A tryptophan on a β-strand is the most distinctive residue of this site on an ABM domain-containing protein from Caulobacteraceae. Beside it lies a largely helical surface bearing a methionine, histidines and basic side chains. The binder is a 64-residue helical miniprotein. Nothing here was measured: every structure and outcome comes from a model that predicts structures.

Target sequence: MTRLRTPQAIEITRFNLAGGLTITDFVRANADVDAWLLCQPGFVSRRISQDLDGAVIDMLIWSSAAQGKAAASRLMSELAHSPVHAAIDQQTVSWTVAPVIHSLPAKTAPSPRRDESHGGAERRG

Starting binder: NEDDDEPLSDEEFEELLRELKRLLPPGVRAYFVKMFRLIYENTDNTVEVRRSMRALIRELRARQ

The two are predicted to dock like this:
Amino acid sequence: MTRLRTPQAIEITRFNLAGGLTITDFVRANADVDAWLLCQPGFVSRRISQDLDGAVIDMLIWSSAAQGKAAASRLMSELAHSPVHAAIDQQTVSWTVAPVIHSLPAKTAPSPRRDESHGGAERRG
Amino acid sequence: NEDDDEPLSDEEFEELLRELKRLLPPGVRAYFVKMFRLIYENTDNTVEVRRSMRALIRELRARQ
């Protein structure tokens, strides 16, 4: 299957925030991570959400699972001092990277020149 | 030293993780331990994991 074309991948991290922090605090703590991600090979887009129980869902799209997994490793060393790590309730984190099996972008993309289906392209400059 | 092209064995992973547990500040220790374990368990190519763990160990030792 992957021999025809390497599929994109979804990286999902789910966790509770460290006590007393809000989703706004978490997004602020990610300023350095966002900038770093824009420079990573294969980064496509990021969406951060919060469910009704307060858990954060952080979803990234990568051009390949291998690129996402390698970036996850590099983030731990290259951004070891990022404030993002202390914002996560350490015992609640789950993390997975899975290939995209099916993708259905909206048929009417806005007139912008786009080479991807997600808004992540706007940040690559 | 040089990157190792061999897969990272469970034994070496646990040795690197044990060293990280010693060096990491308590505020982020459990998070880093859990994340490296999740990444290690979910990758077929562990060369990057070894490289990242070794780089962090070097950085943390330099701060001692």

In the starting design, the first baseline, the binder's second helix lays Tyr31, Phe32, Met35, Phe36, Leu38 and Ile39 across the target's Met76, His85, Val93 and Trp95. Its third helix runs past the target's Ser73 to His81. All swaps are in the binder.

The first trial, Ser52Trp with Glu59Asp, scores far below the baseline. The model cannot place the variant reliably. Ser52 had hydrogen-bonded to the backbone of the target's Ser73, and Glu59 to its His81. An indole may not fit where serine sat, and aspartate may fall short of the histidine.

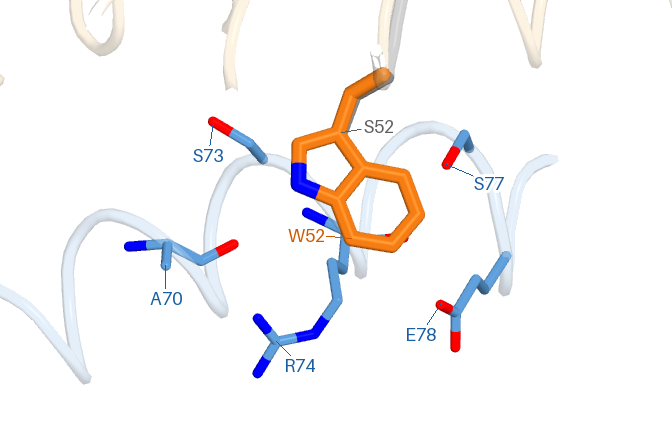
Ser52Trp laid onto the earlier pose near the target's Ser73, Arg74 and Ser77, with the old side chain gray, the new one orange and target residues blue. These views use one predicted model apiece and draw its polar contacts as dashes; a bond that most other predictions lack is treated as absent in the text.

Asn42Gln with Thr43Ser is predicted to be beneficial and becomes the baseline. Like asparagine, Gln42 lies against the target's Trp95 and bonds through its backbone to Lys69, but it adds hydrogen bonds to Thr96 and the Trp95 backbone. Ser43 only grazes Lys69, against which threonine had rested. The extra methylene plausibly brings the amide within reach of the strand, although neither swap is tested alone.

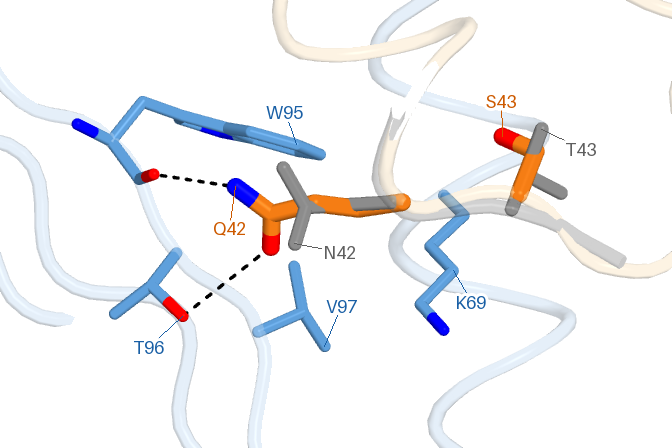
Asn42Gln and Thr43Ser, with the target's Lys69, Trp95 and Thr96.

Asp5Lys with Leu38Met is predicted to be neutral and is not kept. Position 5 has no lasting contact with the target in either form. Met38 retains leucine's contact with the target's Trp95 and adds Ser94, suggesting that either hydrophobic side chain can cover the indole.

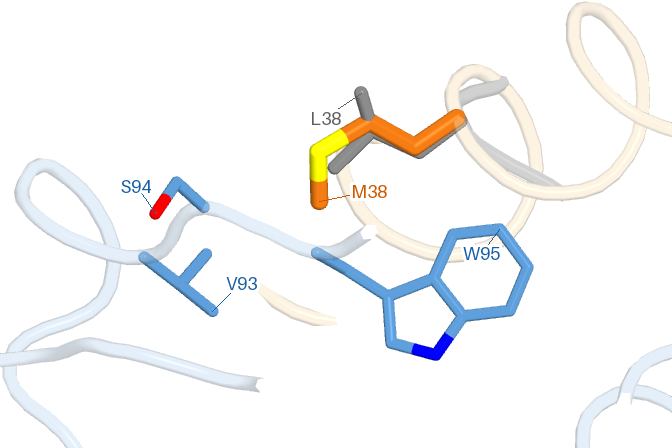
Leu38Met, with the target's Val93, Ser94 and Trp95.

Together, Met35Pro, Gln42Val and Val49Tyr make the design far less likely to bind, by the model, which settles on no dependable arrangement. Met35 had touched the target's Met76, Val93 and Trp95, and proline there probably distorts the helix. Valine cannot reproduce the side-chain hydrogen bonds of Gln42, while tyrosine adds bulk where Val49 merely brushed the target's Ser73. Any of these could be responsible.

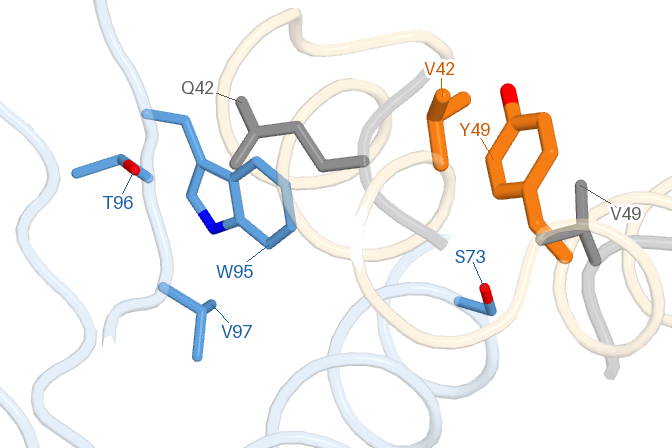
Gln42Val and Val49Tyr laid onto the earlier pose, with the target's Ser73, Trp95 and Thr96.

The combination of Ala30Tyr, Met35Gln and Arg63Leu scores below the baseline. Tyr30 extends alanine's contact with the target's Gln90 to Gln91 and gains a backbone hydrogen bond, and new contacts form around the target's Ser73. However, Gln35 keeps Met76 while losing Val93 and Trp95, and Leu63 gives up arginine's hydrogen bond to the target's His81. These losses, especially a polar amide on a hydrophobic patch, may outweigh the gains.

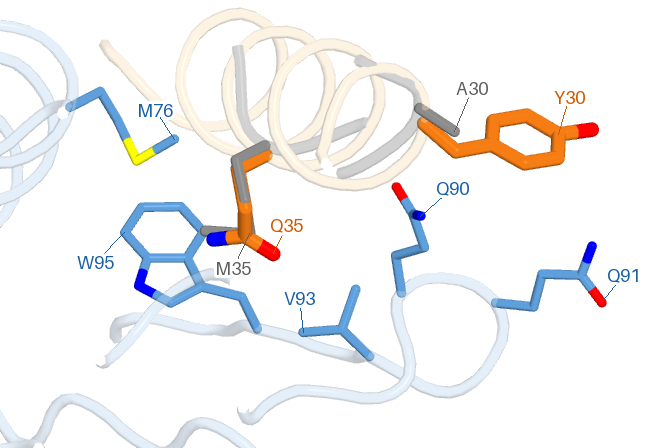
Met35Gln and Ala30Tyr, with the target's Met76, Gln90, Gln91, Val93 and Trp95.

Gly27Ser, Gln42Arg and Ser52Val are jointly predicted to be strongly deleterious. No trustworthy complex emerges. Gly27 had hardly met the target's Gln90, whereas Gln42 bonded to the target's strand and Ser52 to the backbone of its Ser73 and Arg74. Valine removes that hydroxyl, and arginine puts a positive charge near the target's Lys69, so both are plausible causes.

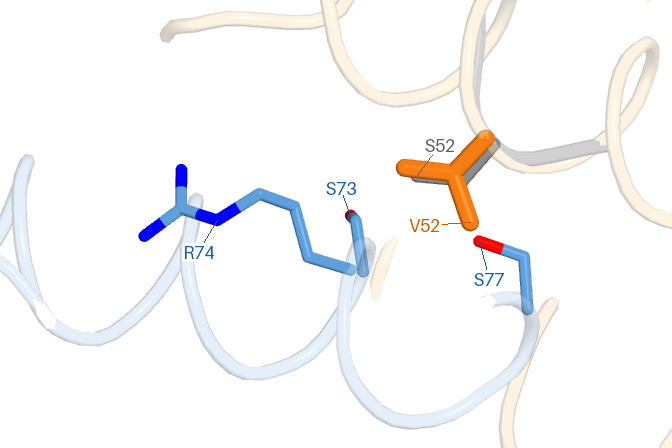
Ser52Val laid onto the earlier pose, with the target's Ser73, Arg74 and Ser77.

With Pro7Gln, Glu59Met and Arg63Glu, the design is more likely to bind, by the model, and all three swaps enter the baseline. Position 7 stays clear of the target. Met59 rests against the target's His81 where glutamate had hydrogen-bonded, and Glu63 takes over arginine's hydrogen bond to the same residue. An imidazole offers both a flat face and polar nitrogens, so a nonpolar neighbour paired with a carboxylate may suit it, but the credit cannot be divided.

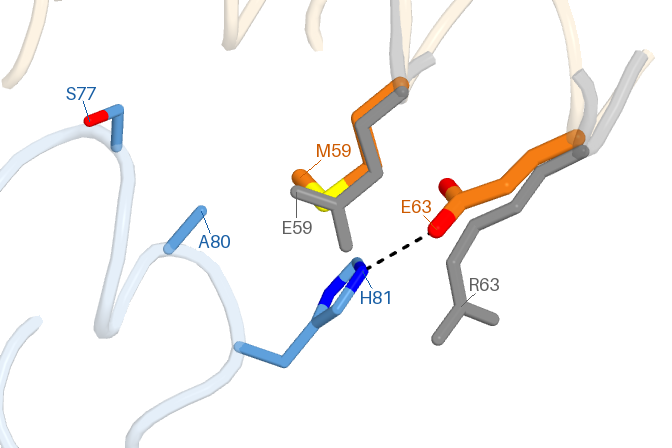
Glu59Met and Arg63Glu, with the target's Ser77, Ala80 and His81.

A variant carrying Phe32Met, Phe36Ser and Glu48Leu falls far below this new baseline. Met32 preserves phenylalanine's contacts with the target's Met76, Ala80 and His85. Ser36, however, all but leaves Met76, and the binder's Tyr31 loses it too, though Ile39 moves in. Leu48 retains only the target's Ala70, forfeiting Ser73 and a salt bridge to Arg74, and the binder's Ser52 loses its bond to the Arg74 backbone. Thinner hydrophobic cover and the missing charge pair probably both contribute.

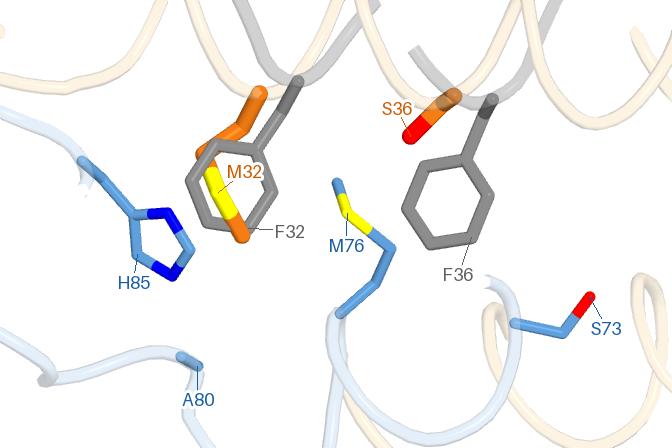
Phe32Met and Phe36Ser, with the target's Met76, Ala80 and His85.

Ile39Val with Glu48Val is predicted to be deleterious. Shorter by one carbon, Val39 still meets the target's Trp95 but no longer Ala72. Val48, like leucine, holds only the target's Ala70, and both the salt bridge and the bond from Ser52 to the target's Arg74 disappear again. The repetition suggests that Glu48 helps seat the third helix.

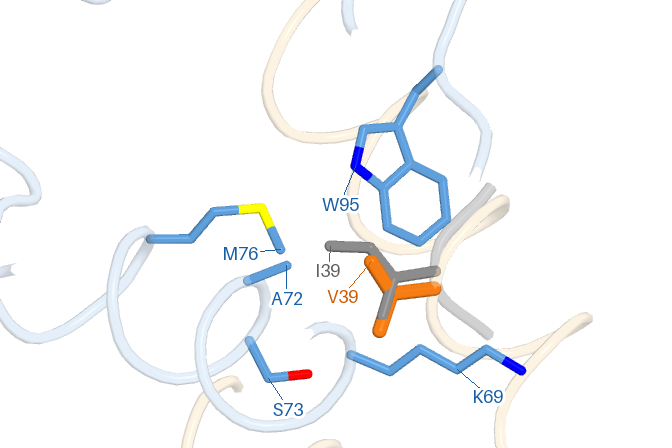
Ile39Val, with the target's Ala72, Met76 and Trp95.

Gly27Thr, Phe32Ser and Val49Glu leave the design less likely to bind, by the model. Thr27 gains a backbone hydrogen bond to the target's Gln90, and Glu49 sits closer against its Ser73 than valine did. Ser32 abandons the target's Ala80 and His85 and scarcely reaches Met76, while the binder's Met59 slips off His81. The space vacated by the phenyl ring is the likeliest explanation.

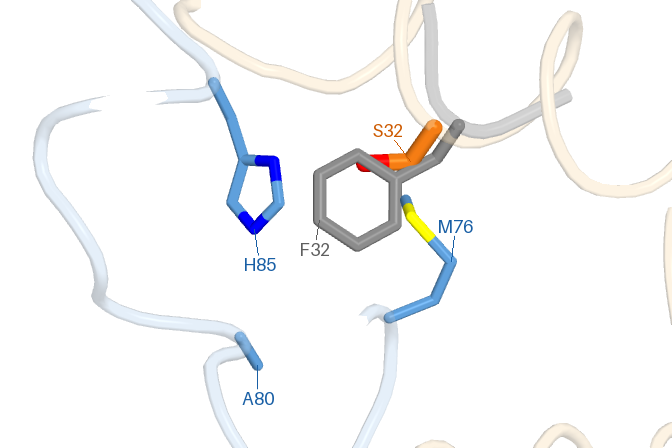
Phe32Ser, with the target's Met76, Ala80 and His85.

Val28Lys with Met59Gln scores level with the baseline, which stands. Lys28 exchanges valine's contacts with the target's His85 and Ala86 for hydrogen bonds to His81 and the Ala80 backbone. Gln59 likewise hydrogen-bonds to His81 instead of leaning on it. This part of the site appears to accept either polar or nonpolar partners.

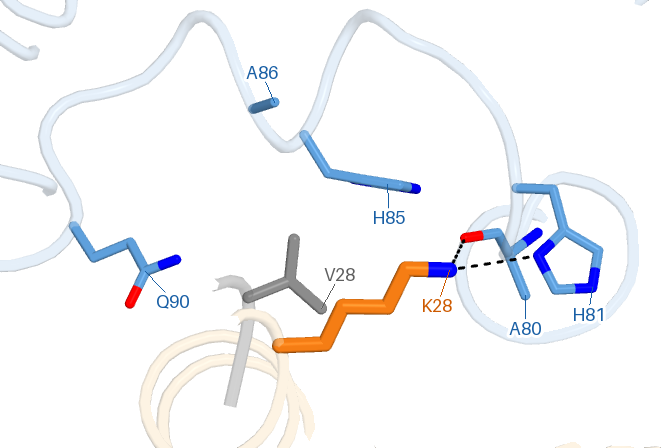
Val28Lys, with the target's Ala80, His81, His85 and Ala86.

When Val28Lys is combined with Asp10Pro and Leu38Met, the predicted effect is neutral, and none is adopted. Position 10 remains away from the interface, Lys28 makes the same exchange as before, and Met38 covers the target's Trp95 as leucine does. Both of these interface swaps therefore seem to be tolerated without bringing an advantage.

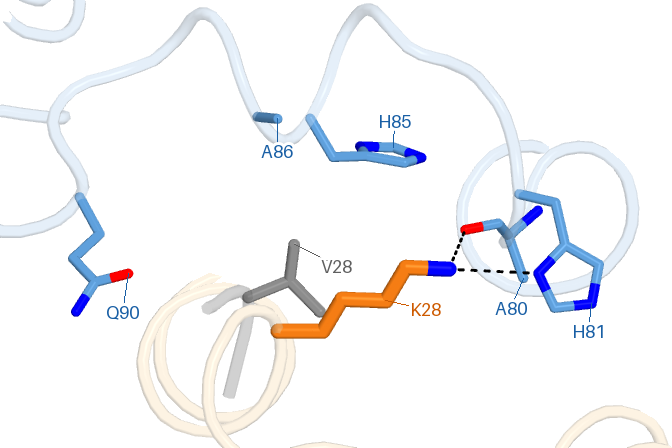
Val28Lys, with the target's Ala80, His81, His85, Ala86 and Gln90.

Gly27Asn, Lys34Tyr and Leu38Phe together score about the same as the baseline and are not retained. Tyr34 loses lysine's hydrogen bond to the target's Val93 backbone, but lies along Gln90, Gln91 and Val93 and bonds to Gln91. Phe38 spreads from the target's Trp95 onto Val93 and Ser94. Asn27 and its neighbours in the binder form backbone hydrogen bonds to Gln90. The contacts do not explain why this broader interface brings no gain.

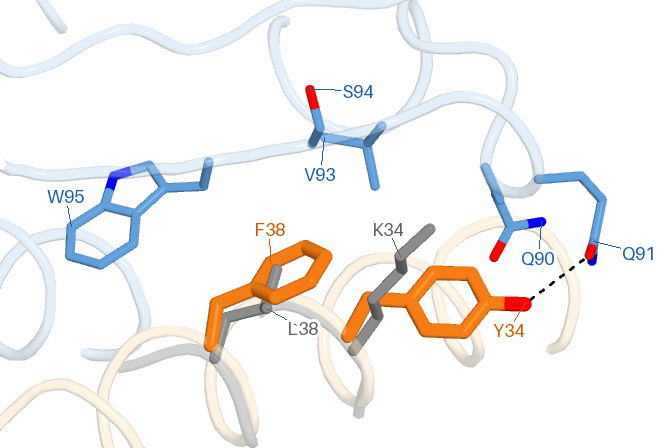
Lys34Tyr and Leu38Phe, with the target's Gln90, Gln91, Val93, Ser94 and Trp95.

The model rates Gly27Lys with Gln42Phe as less likely to bind. Lys27 adds a backbone hydrogen bond to the target's Gln90. Phe42 keeps the contact with the target's Trp95 and the backbone bond to Lys69, but cannot hydrogen-bond to the Trp95 backbone. Since a similar bond from position 27 accompanied a neutral result, the missing amide is the more probable cause.

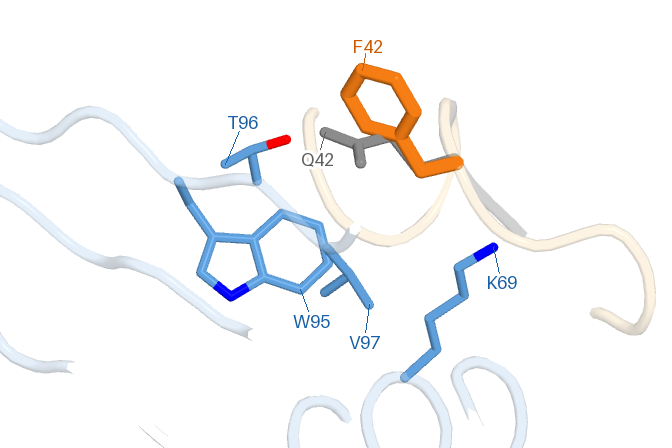
Gln42Phe, with the target's Lys69, Trp95 and Thr96.

Lys34Gln with Ile39Leu scores below the baseline. Gln34 keeps the hydrogen bond to the target's Val93 backbone but loses lysine's nonpolar contact with that residue. Leu39 adds the target's Ser73 to Ala72 and Trp95, while the binder's Ser52 switches from the Arg74 backbone to the target's Ser77. Leucine's different branching may nudge the helices out of position, although the weaker contact at position 34 could also account for the result.

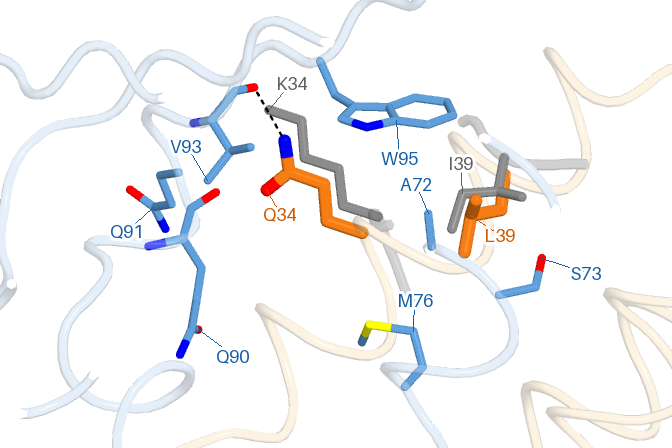
Ile39Leu and Lys34Gln, with the target's Ala72, Ser73, Val93 and Trp95.

Gln42Arg with Glu48Lys is predicted to be severely deleterious. The binder's position on the target becomes uncertain. Arginine replaces the amide that bonded to the target's Trp95 backbone, near Lys69, and lysine replaces the acid that paired with its Arg74. Repulsion from this basic patch is a reasonable inference, though neither swap is isolated.

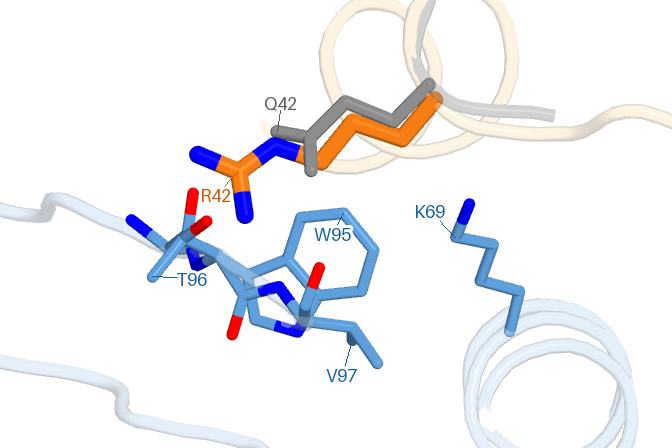
Gln42Arg laid onto the earlier pose, with the target's Lys69, Trp95 and Thr96.

The best design overall is that of the seventh trial, carrying Pro7Gln, Asn42Gln, Thr43Ser, Glu59Met and Arg63Glu. It scores above the starting design, and its interface is predicted with confidence.

Final binder: NEDDDEQLSDEEFEELLRELKRLLPPGVRAYFVKMFRLIYEQSDNTVEVRRSMRALIRMLRAEQ

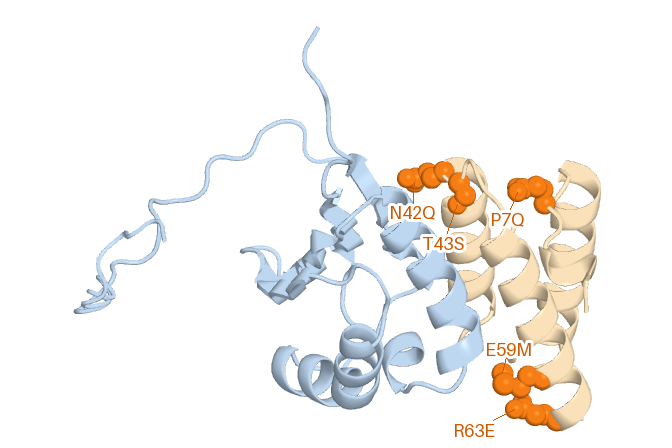
The whole final complex, with the target pale blue, the binder pale orange and side chains that differ from the start as orange spheres.

The predictions favor a hydrophobic second helix over the target's Met76, His85 and Trp95, built from the binder's Tyr31, large nonpolar side chains at 32, 35 and 36, and isoleucine at 39. Around it they favor, in the binder, Lys34 against the target's Val93, Gln42 bonded to the Trp95 backbone, Glu48 paired with Arg74, a small hydroxyl at 52 beside Ser73, and Met59 with Glu63 at His81. Binder positions 28 and 38 appear permissive, and extra bonds to the target's Gln90 bring no evident benefit. Because swaps were tested in groups, these preferences remain inferences. On that evidence, a binder should avoid proline or small or polar residues in the hydrophobic patch, larger side chains at 52, loss of the amide at 42 or the acid at 48, and positive charge facing the target's Lys69 and Arg74.